A mostly helical patch on this GST N-terminal domain-containing protein poses a mixed chemical problem: hydrophobic side chains lie among charged ones, and a binder has to cover the former without leaving the latter cut off from water and unpaired. The binder here is a nanobody, numbered sequentially along its chain rather than by an antibody scheme. Every structure and binding verdict comes from computation, not measurement.

Target: MALTFYHVEWCPECLIVRDKLEELGVPYESVIVPDLRPLRKKVFEVSGQYYVPVLKDGDKVLSETRDILSYLETTYGSKAARS

Starting nanobody, the first running best: EVQLLESGGGEVQPGGSLRLSCAASGFTLSDYYTSWYRQAPGKQREWVSTISGKGTTYYAESVKGRFTISRDNAKNTLYLQMSSLRAEDTAVYYCATTGFLLYPDGTYEILYYWGQGTLVTVKP

Folding the sequences together gives this model.
Amino acid sequence: MALTFYHVEWCPECLIVRDKLEELGVPYESVIVPDLRPLRKKVFEVSGQYYVPVLKDGDKVLSETRDILSYLETTYGSKAARS
Amino acid sequence: EVQLLESGGGEVQPGGSLRLSCAASGFTLSDYYTSWYRQAPGKQREWVSTISGKGTTYYAESVKGRFTISRDNAKNTLYLQMSSLRAEDTAVYYCATTGFLLYPDGTYEILYYWGQGTLVTVKP
């Protein structure tokens, strides 16, 4: 099951999430979306809102940067070995 | 206490150059993502440029090739070198830092700090 990461390349919160994914070595599909929020139809279809970053992992969709980071840390970080 | 203090704004002719500074205290710039934003009167705030903790730089398409973001770690100061200035560059420029805290329970908090802004006016 692959992660799908919806982002714009310049957004600081998107950059934080991307750096975390690369730090953890987690493979993901990168979906770069338009800079203009109303044009982000893919983001709306996945999450019900137009803001990025958004992370999809199977049926799970996360649209808050803090929740994305916490999810990545607990799911793919060193603590994941315990579950 | 975290503080970001912008300076270097002023009036400039079209085609001119200006360097903005953002002095940071209470934290180390190289540990964070630090950005310039701008806001023209009556418009929404617009992202301009970002430098990562590692020094990777990113630019809005509208400023690419004209603006250069840089950081002096010894002075803990962020810069924006602006050249080939145009009327549409007139705005209040803000320095902002985006960072995070990782709590012991594995949860994150996203932190935002903003400067007061410095006005750049490009004469018609």
């Amino acid at each position: 099951m692959a992660l799908t990461f919806y982002h714009v390349e310049w957004c600081p919160e998107c950059l934080i999430v991307r750096d975390k994914l690369e730090e953890l070595g987690v493979p993901y599909e990168s979906v770069i979306v338009p800079d203009l929020r109303p044009l982000r139809k893919k983001v709306f279809e996945v999450s019900g809102q137009y803001y990025v970053p958004v992370l999809k992992d199977g049926d799970k969709v996360l649209s808050e940067t803090r929740d994305i980071l916490s999810y990545l840390e607990t799911t793919y970080g060193s603590k994941a070995a315990r579950s | 206490e975290v503080q970001l203090l912008e300076s270097g704004g002023g009036e400039v002719q079209p085609g001119g150059s200006l360097r903005l500074s953002c002095a940071a205290s209470g934290f180390t710039l190289s540990d964070y993502y630090t950005s310039w934003y701008r806001q023209a009167p009556g418009k929404q705030r617009e992202w301009v440029s970002t430098i990562s903790g590692k020094g990777t730089t990113y630019y809005a398409e509208s400023v690419k090739g004209r603006f250069t973001i840089s950081r002096d770690n010894a002075k803990n100061t962020l810069y924006l070198q602006m050249s080939s200035l145009r009327a549409e560059d007139t705005a209040v420029y803000y320095c902002a830092t985006t960072g995070f805290l990782l709590y012991p329970d594995g949860t994150y908090e996203i932190l935002y700090y903003w400067g007061q802004g410095t006005l750049v006016t490009v004469k018609p």

Is I110Q estimated to strengthen, weaken or preserve binding? It weakens it, by this estimate. Ile110 in CDR3 rests against the target's Thr65 and Arg66, whereas the glutamine design has no reliable bound structure. This spot seems to prefer a hydrocarbon to an amide, which is costly to take out of water.

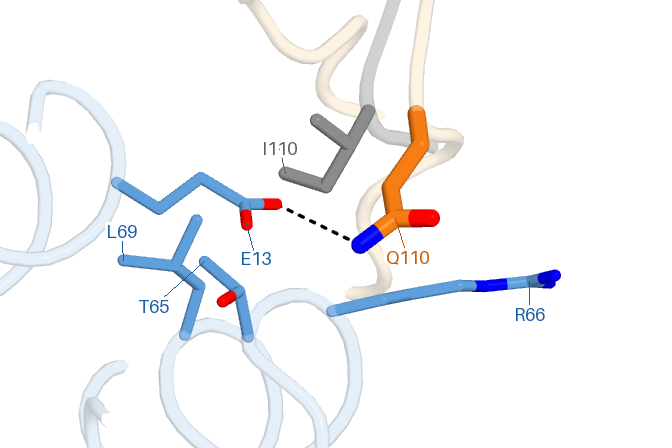
I110Q beside target Thr65 and Arg66, with the old side chain gray, the new one orange and target residues blue. Throughout, dashed lines are the polar contacts of just the one model drawn; the text goes by what most predictions agree on, which may be fewer bonds.

If the binder carried Y58L, Y108G and Y112Q, would predicted binding get stronger? No, it would weaken. In CDR2, Tyr58 touches target Leu15 and hydrogen-bonds to Arg18. In CDR3, Tyr112 bonds to target Glu13, while Tyr108 bonds to target Lys20 and lies along Arg66, Leu69, Ser70 and Glu73. Without these rings and hydroxyls, the binder cannot be placed with confidence.

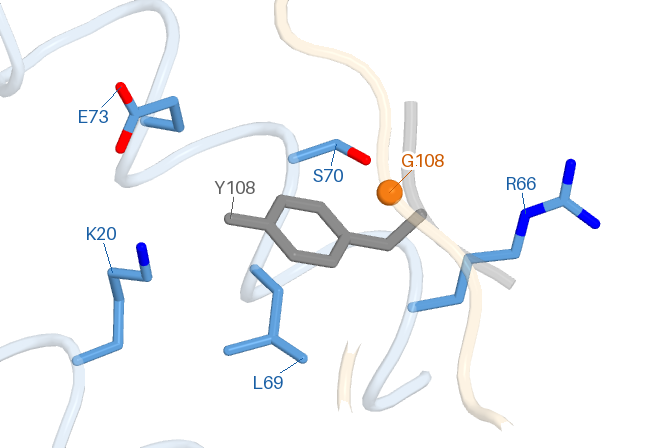
Y108G among target Lys20, Arg66, Leu69, Ser70 and Glu73.

Do T50R and Y108F bring stronger modelled binding than the running best? No, it weakens. Thr50 in CDR2 grazes target Trp10, Pro12 and Leu15, an unlikely home for a long, charged arginine. Phe108 lacks the hydroxyl that bonds to target Lys20. Either could matter, and no dependable pose emerges to separate them.

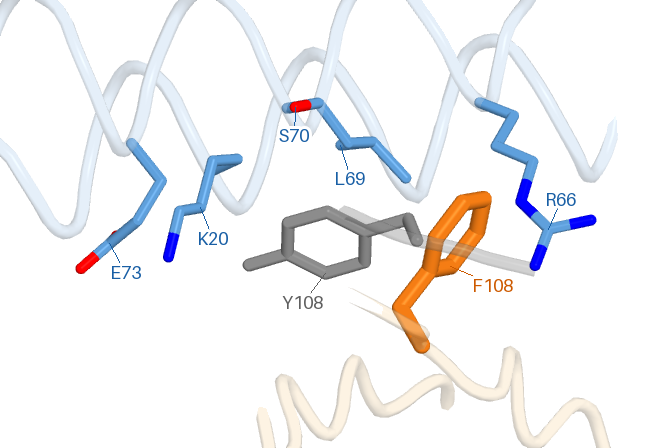
Y108F near target Lys20, Leu69 and Ser70.

How do Y108F and Y112L change predicted affinity? They probably lower it. The binder gives up the hydroxyls that bond to target Lys20 and Glu13, and its placement becomes uncertain. Hydrophobic bulk alone appears insufficient for this pair.

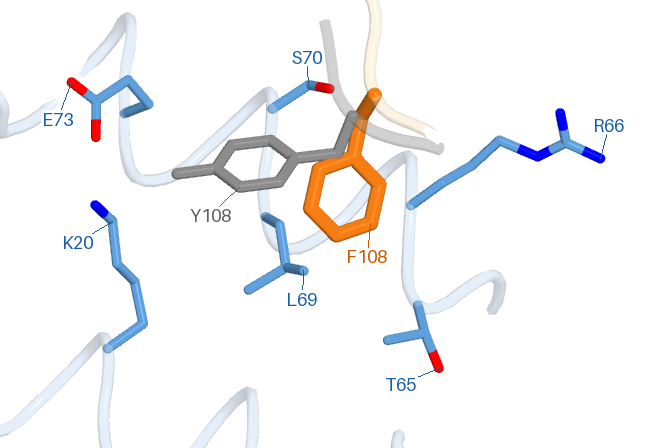
Y108F laid onto the earlier design's pose, near target Lys20, Arg66 and Leu69.

What is the best estimate for Y33V: stronger, weaker or unchanged binding? Much stronger, by this estimate. Tyr33 in CDR1 contacts target Leu15 and Ile16 and hydrogen-bonds to Asp19; valine nestles against Pro12 and Leu15. The binder's Tyr58 also trades its bond to target Arg18 for packing against Glu9 and Trp10. A compact side chain plausibly lets the hydrophobic surfaces fit better, outweighing the lost bonds. This design becomes the running best.

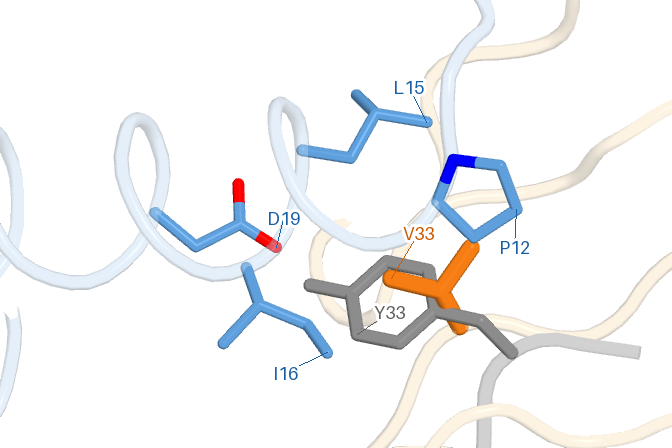
Y33V beside target Pro12, Leu15, Ile16 and Asp19.

Would adding Y108W and Y112K strengthen computed binding? No, it would weaken instead. Trp108 keeps contact with target Leu69 and Ser70 but loses Arg66, Glu73 and the hydrogen bonds to Lys20 and Ser70. Lys112 replaces tyrosine's bond and packing at target Glu13 with a salt bridge, apparently too little compensation.

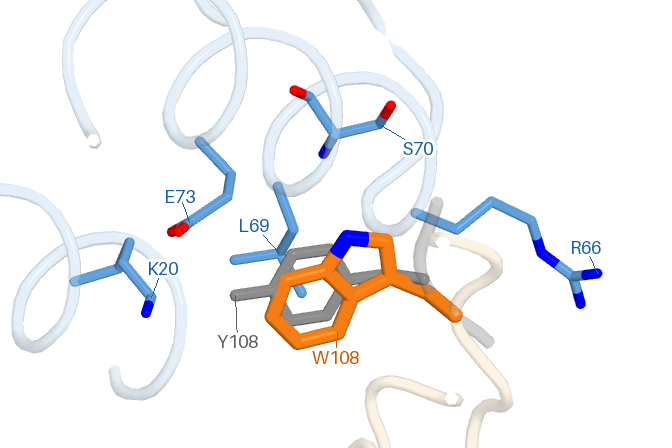
Y108W near target Lys20, Leu69, Ser70 and Glu73.

Are T50S and Y108I predicted to improve on the running best? No, binding weakens. Ser50, like threonine, only brushes the target. Ile108 still lies against target Arg66, Leu69 and Ser70, and the binder's Phe100 now reaches Leu69, but contact with Glu73 and the bonds to Lys20 and Ser70 disappear. Those polar losses may explain the decline.

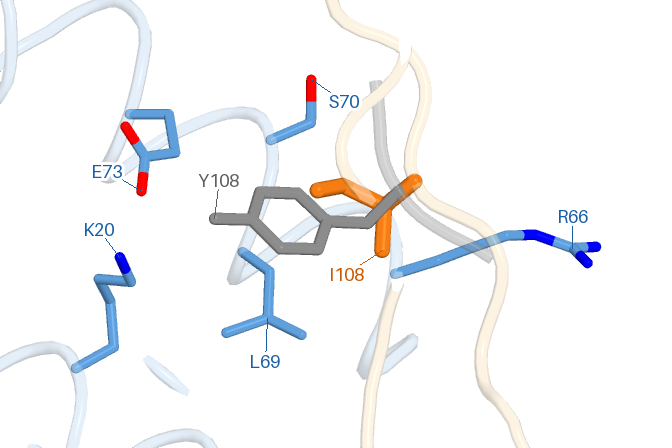
Y108I with target Lys20, Arg66, Leu69 and Ser70.

What do T98N, G106H and Y108D do to expected affinity? They probably lower it sharply. In CDR3, Thr98 sits against target Pro12 and Ile16, and Gly106 skims Ser70, Glu73 and Thr74. No trustworthy pose results, but an amide facing hydrocarbon, extra bulk at the glycine and an acid replacing Tyr108 near target Glu73 are all plausible liabilities.

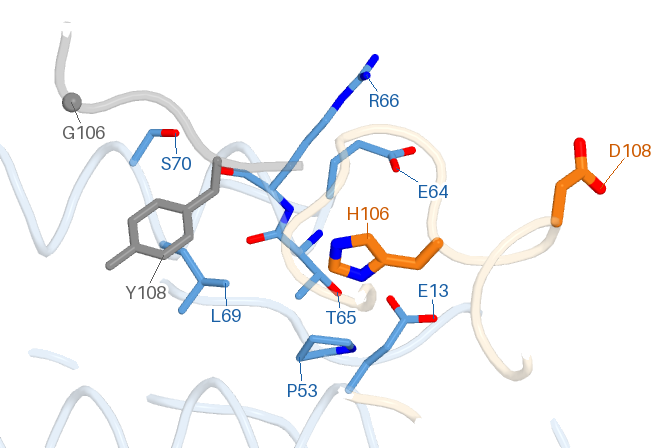
Y108D and G106H laid onto the earlier design's pose, with target Thr65, Arg66, Leu69 and Ser70.

Do L102H and Y103Q strengthen, weaken or preserve estimated binding? They roughly preserve it. In CDR3, Leu102 leans on target Glu73, which histidine scarcely reaches, and position 103 has no consistent partner either way. The binder's Phe100 gains target Leu69, while Tyr108 loses its backbone bond to target Ser70. These changes may offset each other, and neither substitution is kept.

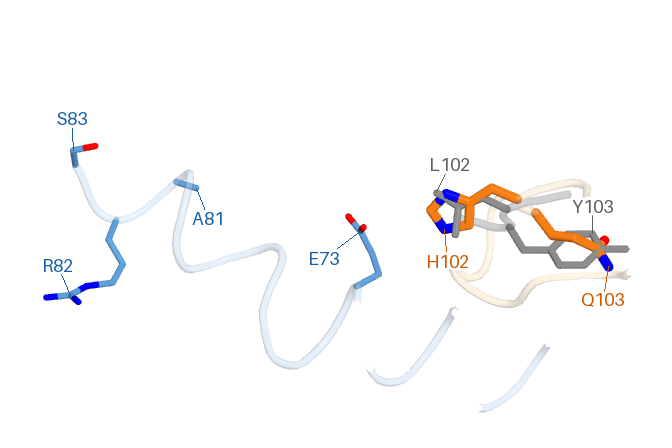
L102H and Y103Q with target Glu73, Ala81, Arg82 and Ser83.

With G53R, T98L and F100A, would modelled binding get stronger? Yes, it would. Gly53 in CDR2 has no steady partner, but arginine forms a salt bridge with target Asp19. Leu98 keeps threonine's contacts with target Pro12 and Ile16 and adds Glu13, while Ala100 largely gives up phenylalanine's hold on Ile16. The binder's Thr107 now meets target Ser70, and Tyr108 shifts its packing from target Arg66 and Ser70 to Lys20. Charge pairing and fuller hydrophobic cover may both help, though neither is isolated. All three substitutions enter the running best.

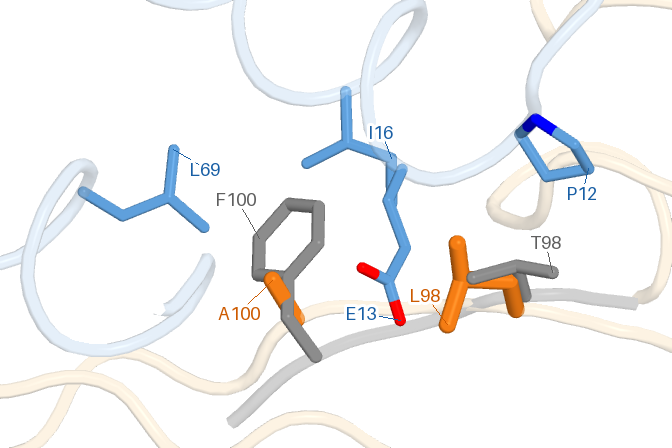
T98L and F100A beside target Pro12, Glu13, Ile16 and Leu69.

Does T107Q give stronger predicted binding than the running best? No, it about matches it. In CDR3, threonine's packing against target Ser70 becomes a hydrogen bond from glutamine, perhaps worth little more than a bond to water. Threonine stays.

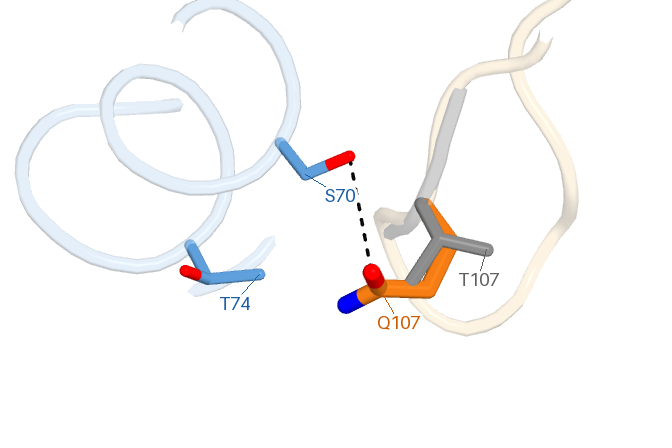
T107Q near target Ser70 and Thr74.

How do R53N, Y58M and D105L affect computed affinity? They probably lower it greatly. Neutral Asn53 loses the salt bridge to target Asp19, and Met58 holds target Trp10 and Leu15 but not Glu9. Position 105 in CDR3 hardly reaches target Thr74 either way. The binder's Lys54 also loses its salt bridge to target Glu22, and Thr107 leaves target Ser70. Lost charge pairing in CDR2 is a likely contributor.

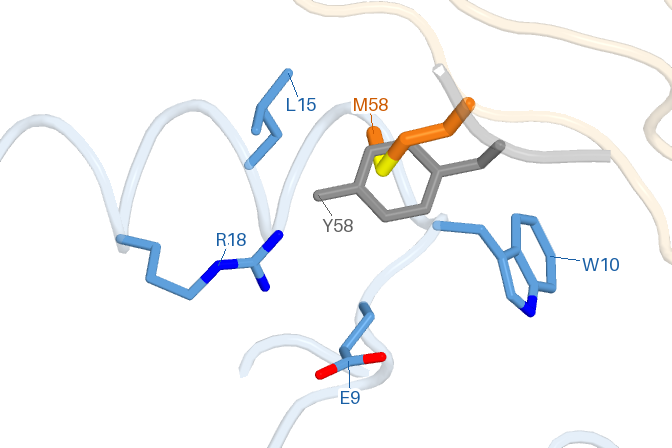
Y58M among target Glu9, Trp10, Leu15 and Arg18.

Should T107S and I110L be expected to strengthen, weaken or preserve binding? They strengthen it, by this estimate. Leu110 covers target Thr65 and Arg66 as isoleucine does. Ser107 eases away from target Ser70, whose backbone partner on the binder switches from Tyr108 to Gly106. Tyr108 gains packing against target Ser70 and loses it at Lys20 and Glu73. The loop may settle more comfortably, though the contacts give no clear reason. Both substitutions join the running best.

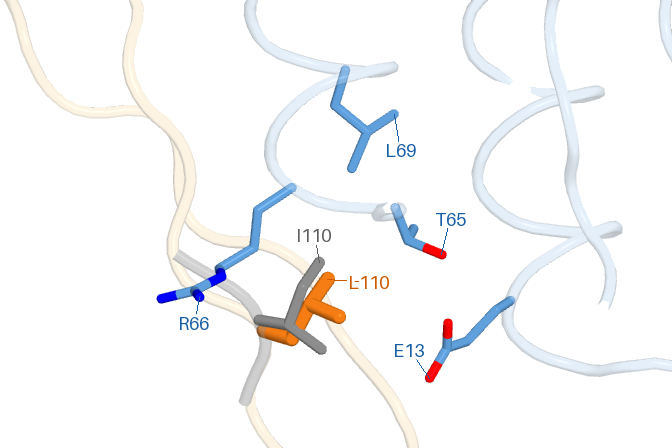
I110L beside target Glu13, Thr65, Arg66 and Leu69.

If the binder carried Y58H and L110F, would predicted binding tighten? No, it would weaken considerably. His58 keeps target Glu9 and Trp10 but loses Leu15. Phe110 reaches beyond target Thr65 and Arg66 to Glu13 and Leu69. More contact need not mean better fit: the ring may crowd this spot, or uncovering Leu15 may be costly.

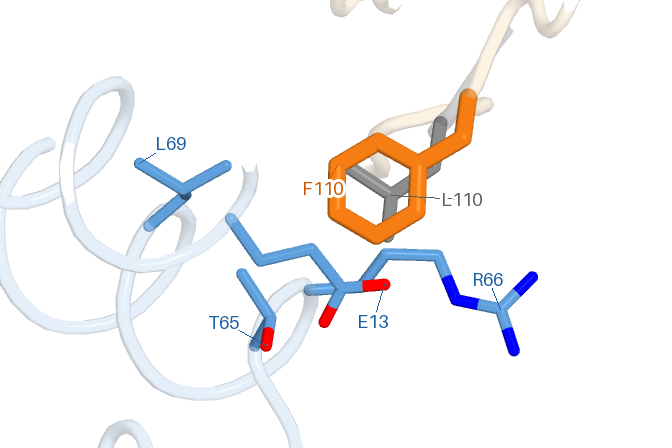
L110F among target Glu13, Thr65, Arg66 and Leu69.

Do T50Y and K54N yield stronger computed binding than the running best? No, it is far weaker. Unlike the loosely touching threonine, Tyr50 presses on target Leu15 and bonds to Arg18. In the same loop, Asn54 reduces the salt bridge with target Glu22 to a hydrogen bond. The binder shifts: its Trp47 gains target Glu9 and its Leu98 gains Leu15, but its Val33 leaves Pro12 and Ile16 and its Ser52 leaves Leu15. Both displacement and lost charge could contribute.

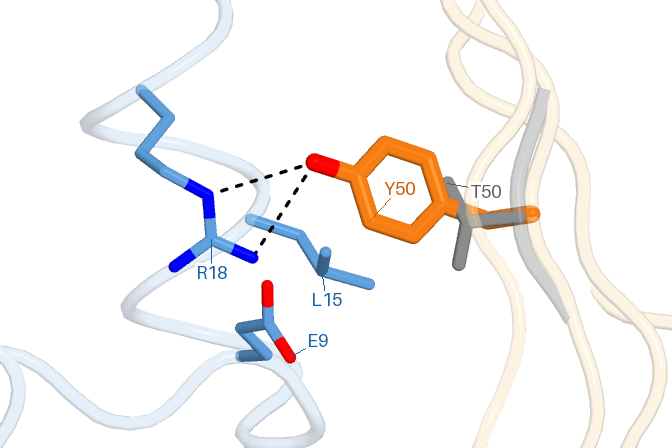
T50Y near target Glu9, Leu15 and Arg18, with the old binder laid onto the new pose.

How do Y58F, G99R and Y108W change modelled affinity? They probably lower it. Phe58 retains tyrosine's contacts, and position 99 in CDR3 merely grazes target Ile16 before and after. Trp108 adds packing against target Lys20 and Arg66 but loses the hydrogen bond to Lys20, a plausible though unproven cause.

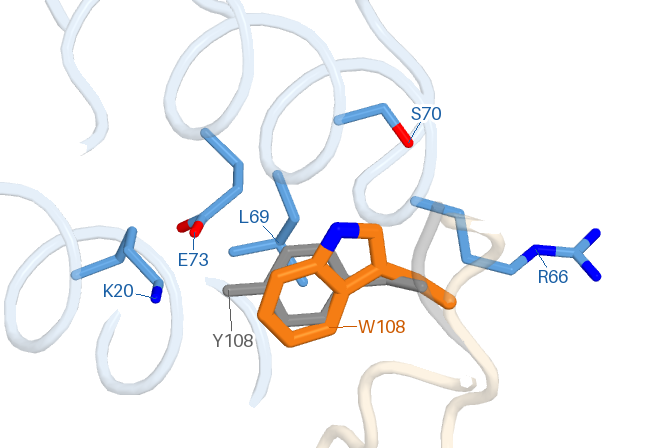
Y108W beside target Lys20, Arg66, Leu69 and Ser70.

The overall best design carries Y33V, G53R, T98L, F100A, T107S and I110L. It has a confidently modelled interface and is predicted to bind far better than the start.

Its sequence: EVQLLESGGGEVQPGGSLRLSCAASGFTLSDYVTSWYRQAPGKQREWVSTISRKGTTYYAESVKGRFTISRDNAKNTLYLQMSSLRAEDTAVYYCATLGALLYPDGSYELLYYWGQGTLVTVKP

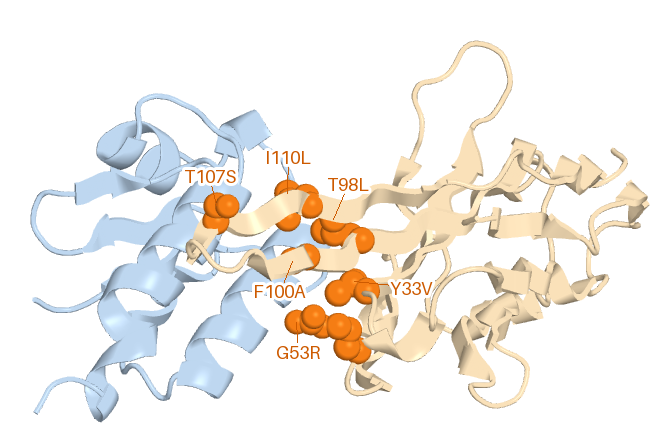
The final complex, with the target pale blue, the binder pale orange and side chains that differ from the start as orange spheres.

The predictions favor aliphatic side chains over the target's Pro12, Leu15 and Ile16: a compact valine at binder position 33, the only gain traced to a single substitution, and leucine at 98, alongside a small Ala100. The binder's aromatic Trp47 and Tyr58 cover target Trp10, and a branched hydrocarbon at 110 suits target Thr65 and Arg66.

Around this core they favor matched polar partners: binder Arg53 and Lys54 for target Asp19 and Glu22, binder Tyr108 and Tyr112 for target Lys20 and Glu13, and the binder's Gly106 backbone for target Ser70. They disfavor tyrosine at 33 and glutamine at 110. With less certainty, because these substitutions come in groups, they also argue against bulk at 50, a ring at 110, removing the CDR2 positive charges and replacing the tyrosines at 58, 108 or 112.